Student: The target is a CBM-cenC domain-containing protein from Nonomuraea, with this sequence: MSYLRNPSFEAPDIAPWTRMNQAAAVQYKIWGTSDARSGGAVLVMSTSQMEGSVCQDFTATGPPPSISCFAWVRSASQSPVKGALAIWDLGANRSVAARFTATPEWRLVTCTMDTAGSGPRQIRIEFYLRTTNHELWIDSVNAF

The starting minibinder is: GNSDDDRGRYFKVRIKIYKNTENKKMLADGVFSFKDEEQLDKFVELLREDVKKEPGVTMEAERL

Modelled complex:
């Protein structure tokens, strides 16, 4: 079972996903396309400033000592888009990230963070862009 | 390998995901590691459910 809401971007907007880092520099849209990896829509995002991001927060309550995430990414065009899929433990102010280079073909990205303790953890799943002014497509995000 | 680095032992799976076309276009090919076997099991389960949504795609998972 995945913690994420709106994980395939089928809702008319990105909620509960939100812009976070460099938020004013981040542009996004939900885009209906037959080129979606699954369903009929993808999240499209770009940033005019390095490390512009979108994220979703949730509370993890399960006993496993780690949080894992996977997602499918591609670039909108032949221009590659570098980015990162990050997991934060907000209470511990710790993160791990998996860097990727998106091309016009859908590729799987995964990230796993070991967490400590036994209580609820406040977790953030965040996509950062390291290439400015080019669009990344995201679909089918899972966190567990 | 380095046994000191293996003290926390990892559960590993090789995942290949490809289109069932003549060229067998690869969508994913990698080895994924987890400290917790339950986490590996969930990864594979959720990924198979995700891949099932796309017709004409095959997923292979090999525990290492």
């Amino acid at each position: 079972m995945s913690y994420l809401r709106n994980p395939s971007f089928e809702a008319p907007d990105i909620a509960p996903w939100t812009r976070m880092n460099q938020a004013a520099a981040v542009q996004y849209k939900i885009w209906g396309t037959s080129d979606a990896r699954s369903g009929g829509a993808v999240l499209v995002m770009s940033t005019s400033q390095m490390e512009g991001s979108v994220c979703q927060d949730f509370t993890a309550t399960g006993p496993p000592p780690s949080i894992s995430c996977f997602a499918w990414v591609r670039s909108a065009s032949q221009s590659p888009v570098k980015g990162a899929l990050a997991i934060w433990d907000l209470g511990a102010n710790r993160s791990v990230a998996a860097r990727f280079t998106a091309t016009p073909e859908w590729r799987l990205v995964t990230c796993t963070m070991d967490t400590a303790g036994s209580g609820p953890r406040q977790i953030r799943i965040e996509f950062y862009l390291r290439t400015t002014n080019h669009e990344l497509w995201i679909d089918s995000v899972n966190a567990f | 390998g380095n046994s000191d680095d293996d003290r926390g032992r990892y559960f590993k799976v090789r995942i290949k995901i490809y289109k069932n076309t003549e060229n067998k276009k690869m969508l994913a090919d990698g080895v994924f590691s987890f400290k917790d076997e339950e986490q590996l099991d969930k990864f594979v389960e959720l990924l198979r459910e995700d891949v099932k949504k796309e017709p004409g795609v095959t997923m292979e998972a090999e525990r290492l």

How does it sit?

Tutor: All structures and outcomes here are computed, not measured, with each effect coming from a comparison of predicted interfaces. The binder's second helix lays F43, L46 and L47 across a strand surface formed by target F70, L108, T110 and F144. Polar contacts flank this patch, including binder Q39 with target S68 and binder D50 with target R37. Binder strand residues I17 and L27 rest against target W72.

Student: Binder loop residue K25 forms a salt bridge with target E105, while binder D36 grazes target P64 and P65. What does K25M/D36S do?

Tutor: Predicted binding is weaker. M25 still touches target E105 but cannot pair with its charge, and S36 makes no lasting contact. The missing salt bridge may be responsible, though neither mutation is isolated.

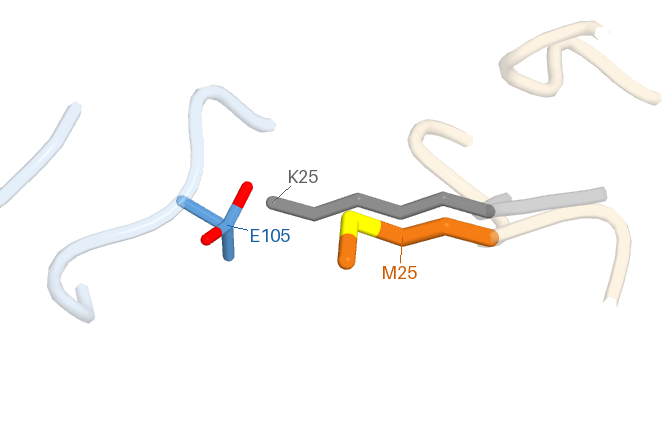
K25M beside target E105, with the old side chain gray, the new one orange and target residues blue. Only one of the repeated predictions is pictured each time, with dashes for its possible hydrogen bonds; the text goes by what most predictions agree on, which may be fewer bonds.

Student: In the binder's helix, F43 covers target F70, T110 and F144, D50 bonds to target R37, W72 and S140, and K53 touches target S38. What about F43Y/D50H/K53R?

Tutor: That brings a large predicted loss. The mutant cannot be placed reliably, so its contacts are unknown. Burying a hydroxyl or removing D50's charge could each be costly.

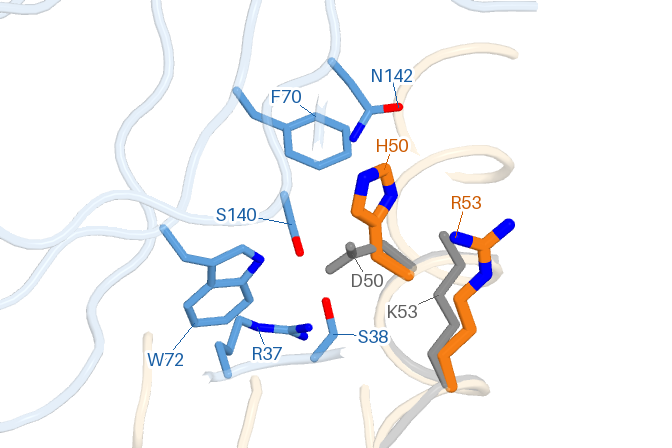
D50H/K53R overlaid on the earlier pose, near target R37, S38, W72 and S140.

Student: And K25R/L27V/E54D? Binder K25 pairs with target E105, L27 leans on target W72, and loop residue E54 pairs with target R37.

Tutor: Predicted binding is about the same, so the starting design stays. R25 keeps the salt bridge and V27 the packing. The shorter D54 scarcely reaches target R37, suggesting that this charge pair is dispensable.

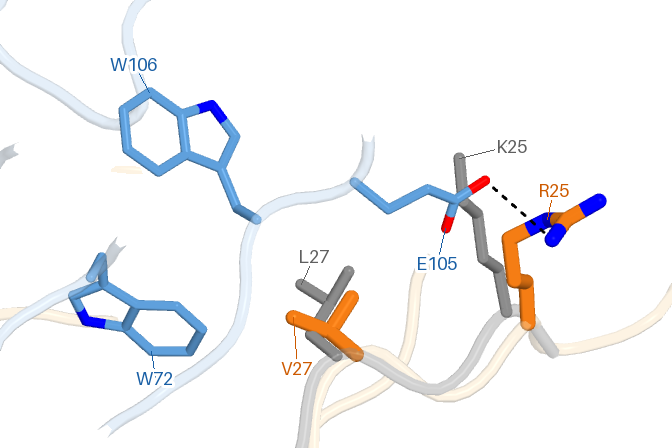
L27V/K25R beside target W72, E105 and W106.

Student: Binder F43 and L47 share target F70, and L47 also meets target L108. How does F43L/L47H fare?

Tutor: It is predicted to impair binding severely, and no trustworthy pose emerges. Shrinking one side chain and making its neighbor polar probably spoils the hydrophobic fit.

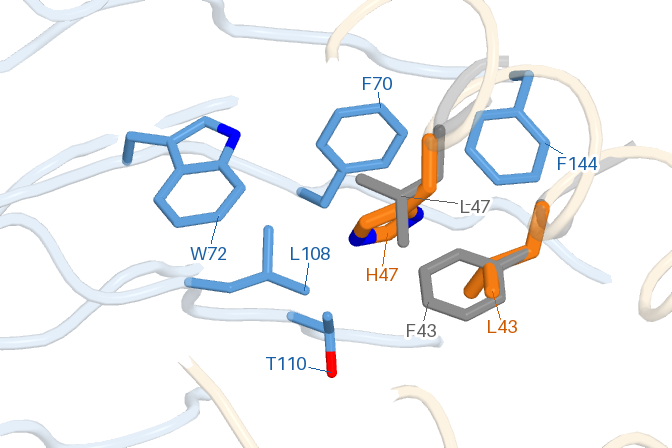
F43L/L47H overlaid on the earlier pose, near target F70, L108, T110 and F144.

Student: S3D/E54Q changes a first-helix residue with no steady contact and the loop partner of target R37. What happens?

Tutor: Predicted binding is stronger, making this the best design so far. Q54 hydrogen-bonds to target R37 and lies against it, while binder K19 gains a salt bridge to target E105, which binder L27 now touches too. D3 stays out of the interface, so the neutral amide is the likelier cause, though that is unproven.

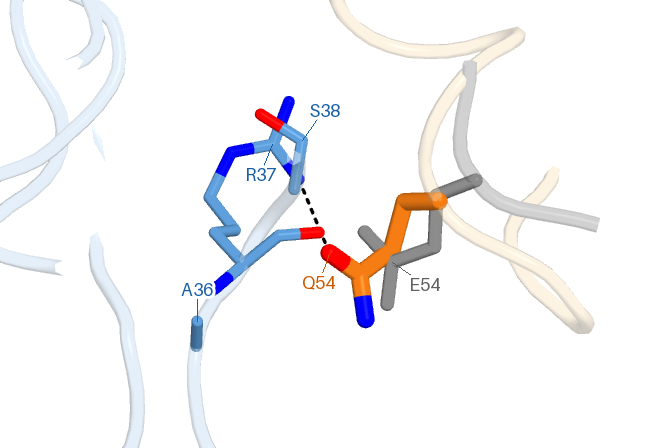
E54Q beside target A36, R37 and S38.

Student: From there, what about K19I/L27I/L47Y? Binder K19 pairs with target E105, L27 touches target W72 and E105, and L47 meets target F70 and L108.

Tutor: Predicted binding is far weaker, with no dependable placement. Tyrosine may be too bulky or polar at position 47, and isoleucine cannot keep K19's salt bridge.

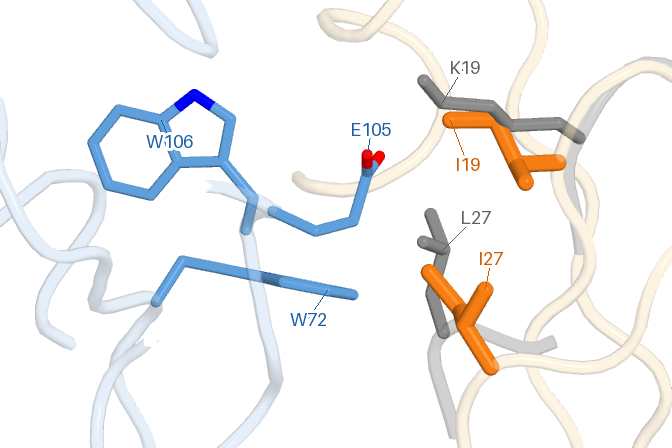
L27I/K19I overlaid on the earlier pose, near target W72, E105 and W106.

Student: Binder D5 and D6, in the first helix, lack steady contacts, and loop residue D36 now rests on target P65. What does D5Q/D6G/D36Y do?

Tutor: It gives a predicted gain and becomes the best design so far, retaining S3D/E54Q. Y36 spreads over target P64, P65 and S66, and binder Q39 also settles against target S66. Aromatic rings stack well on prolines, which plausibly explains the gain. Q5 and G6 make no steady contact, though removing the acids could contribute.

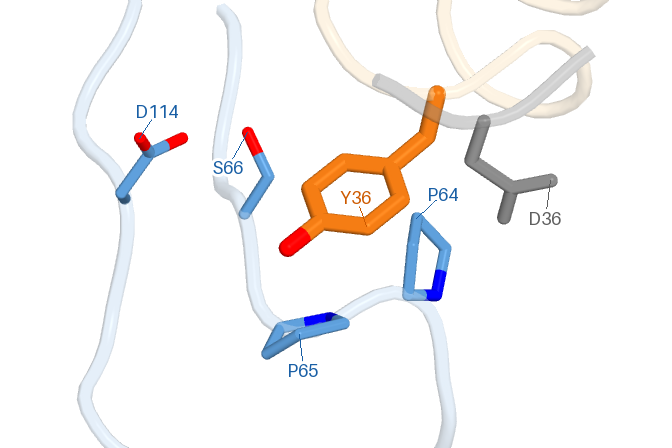
D36Y beside target P64, P65, S66 and D114.

Student: Binder loop residue K35 pairs with target D114, Q39 hydrogen-bonds to target S68 and the backbone of target S66 and F144, and L47 sits on the hydrophobic patch. What about K35H/Q39T/L47F?

Tutor: This mutant is predicted to impair binding. H35 hydrogen-bonds to target D114, T39 only touches target F144, and F47 additionally reaches target W72, which binder I17 and L27 leave. Threonine is probably too short for glutamine's bonds, and phenylalanine may crowd its neighbors.

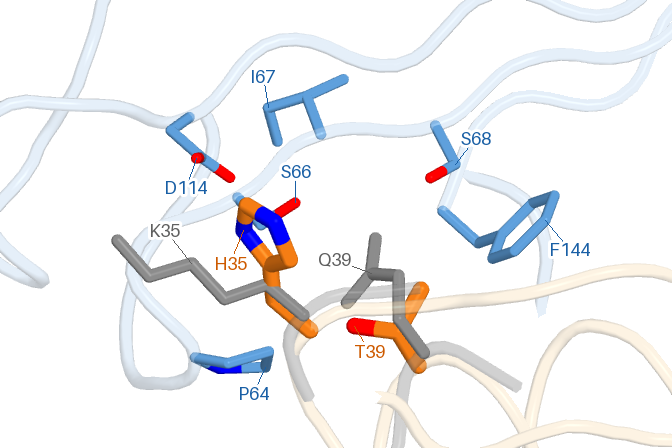
Q39T/K35H beside target S66, S68, D114 and F144.

Student: Q39F/L46M/D50Y replaces both polar residues flanking the patch, plus binder L46, which touches target M1, F70 and F144. The result?

Tutor: The predicted loss is large, and the binder's position becomes uncertain. Bulky rings probably cannot reproduce the polar bonds of binder Q39 and D50.

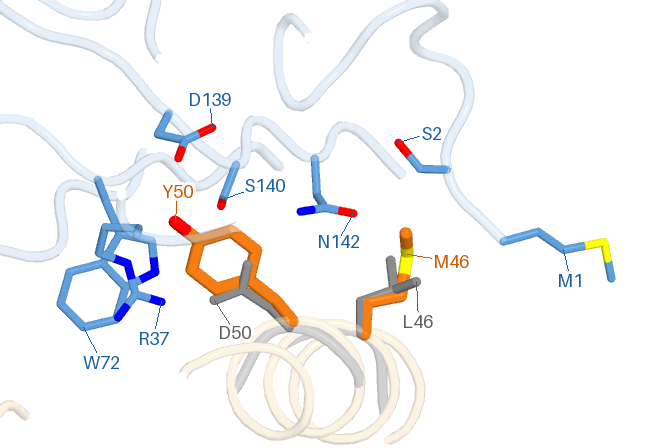
D50Y/L46M overlaid on the earlier pose, near target M1, R37, W72 and S140.

Student: Binder Y36 covers the target's proline pair, helix residue E38 touches target P64, and Q39 bonds to the target's backbone. How about Y36D/E38A/Q39H?

Tutor: Predicted binding weakens. D36 touches only target P65, and A38 has no steady partner. H39 keeps the hydrogen bond to target S68 but not those to the backbone. Lost packing and lost bonds could both matter.

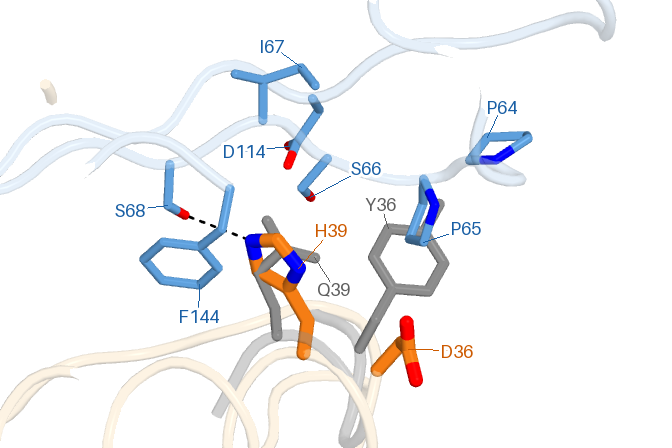
Q39H/Y36D beside target P64, P65, S66, S68 and F144.

Student: And Y36F/L47Q/D50N, at the binder's contacts with the target's prolines, hydrophobic patch and R37, respectively?

Tutor: Binding is predicted to be much weaker, and no reliable arrangement emerges. Phenylalanine keeps a ring, so suspicion falls on polar Q47 facing a greasy surface and on N50, which cannot form a salt bridge.

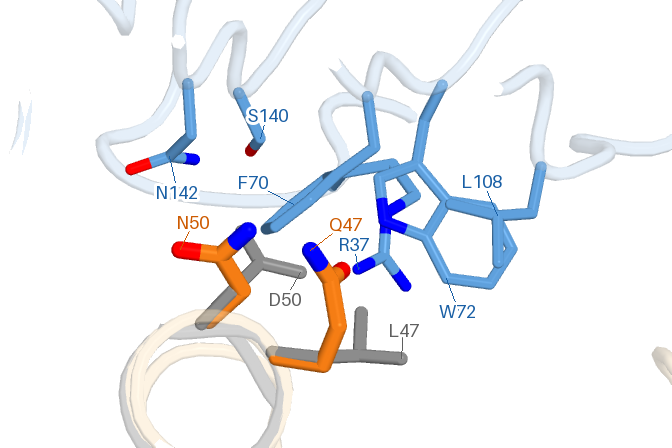
D50N/L47Q overlaid on the earlier pose, near target R37, F70, W72 and L108.

Student: What of Y36D/L46K/Q54E? Binder Y36 lies on the target's prolines, L46 on target M1, F70 and F144, and Q54 against target R37.

Tutor: It causes a large predicted loss. D36 only grazes target P65, while K46 and E54 keep the same neighbors. Binder Q39 loses its bond to the backbone of target S66, and binder D50 its bond to target S140. A charge among the target's aromatic rings may compound the reversal of two earlier mutations.

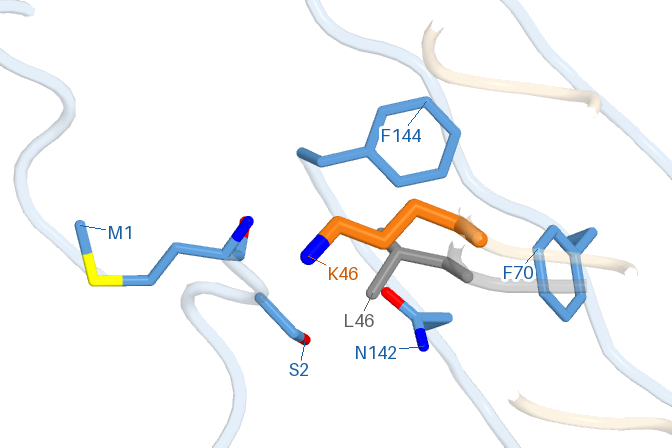
L46K beside target M1, F70 and F144.

Student: Binder strand residue F34 brushes target S68 and T112, helix residue K42 lies on target F144, and D50 pairs with target R37. What does F34Q/K42Y/D50R do?

Tutor: Predicted binding falls sharply, leaving no credible pose. R50 would probably repel target R37, and losing F34 might disturb the binder's own fold.

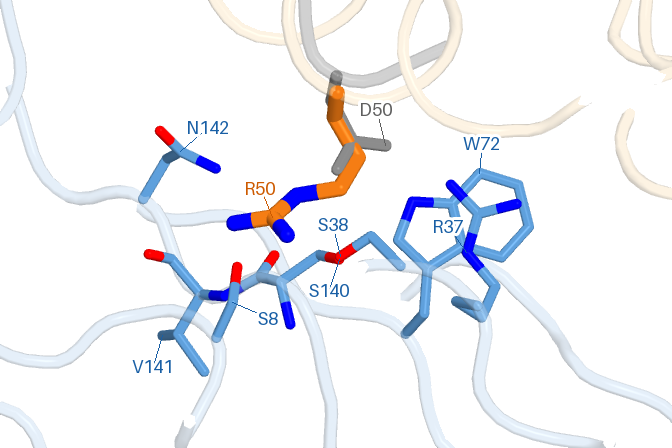
D50R overlaid on the earlier pose, near target R37, W72 and S140.

Student: Binder Q39 and K42 both touch target F144, and Q39 also bonds to target S66 and S68. What about Q39R/K42L?

Tutor: There is a predicted loss. L42 still meets target F144. R39 keeps the backbone bonds but loses target S68, and binder Y36 slips off target P64 and S66. Arginine may be too long here.

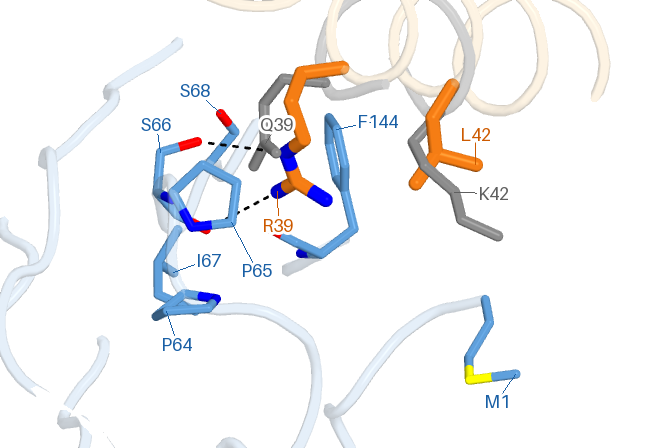
Q39R/K42L beside target P64, S66, S68 and F144.

Student: F34Y/Q39R pairs that arginine with a change to the binder ring skimming target S68 and T112. How does it compare?

Tutor: Predicted binding is weaker than for the best design so far. Y34 makes only glancing contacts, while R39 lies on target P64 and P65, and binder Y36 again loses packing. The repetition suggests that arginine competes with Y36 for space.

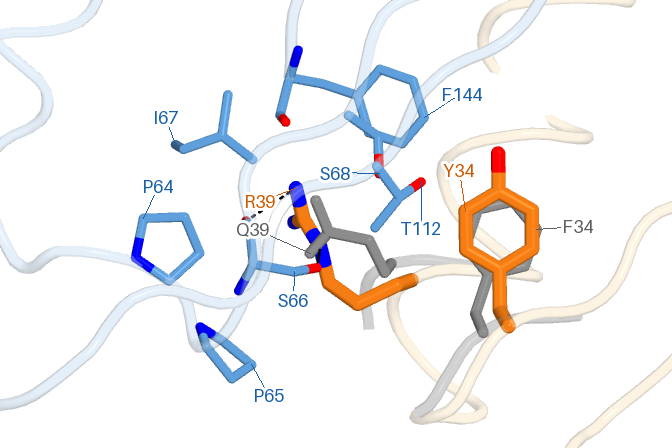
Q39R/F34Y beside target P64, P65, S68, T112 and F144.

Student: Binder strand residue F32 rests on target T110, and K42 on target F144. What does F32Y/K42L do?

Tutor: Predicted binding is essentially unchanged, and the mutant is not kept. Both new side chains retain those contacts, which further implicates arginine in Q39R/K42L. The salt bridge from binder K35 to target D114 disappears at no evident cost.

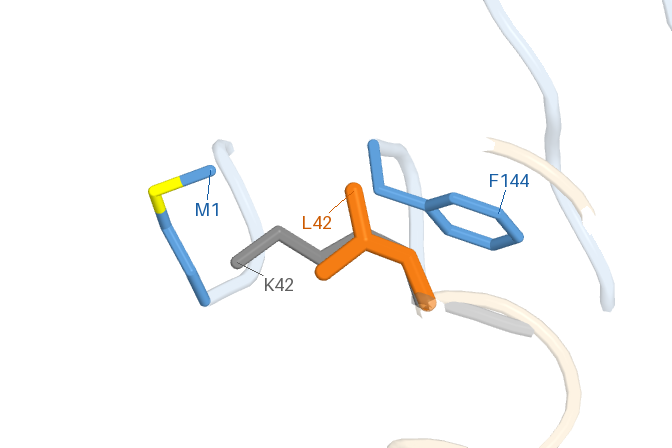
K42L beside target M1 and F144.

Student: Which design is best overall?

Tutor: The one carrying S3D/D5Q/D6G/D36Y/E54Q, with a confidently modelled interface and far stronger predicted binding than the start: GNDDQGRGRYFKVRIKIYKNTENKKMLADGVFSFKYEEQLDKFVELLREDVKKQPGVTMEAERL

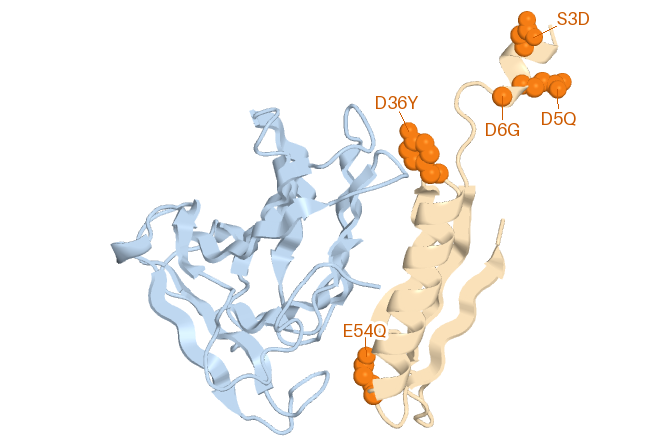
The final complex, with the target pale blue, the binder pale orange and side chains that differ from the start as orange spheres.

Student: What does this target want from a binder?

Tutor: The mutations come in groups, so lessons about single positions are inferences. The predictions favor a hydrophobic helix face, binder F43, L46 and L47, over target F70, L108 and F144. On one side they favor glutamine at binder position 39, bonding to the target's S68 and backbone. On the other they favor aspartate at 50, engaging target R37, W72 and S140. At the edges, they favor tyrosine at 36 against the target's prolines, neutral glutamine at 54, and perhaps a positive charge at 25 for target E105. Binder positions 32 and 42 appear more tolerant. The predictions argue against polar or charged groups on the central patch, bulkier residues at 47, and replacing binder Q39 or D50.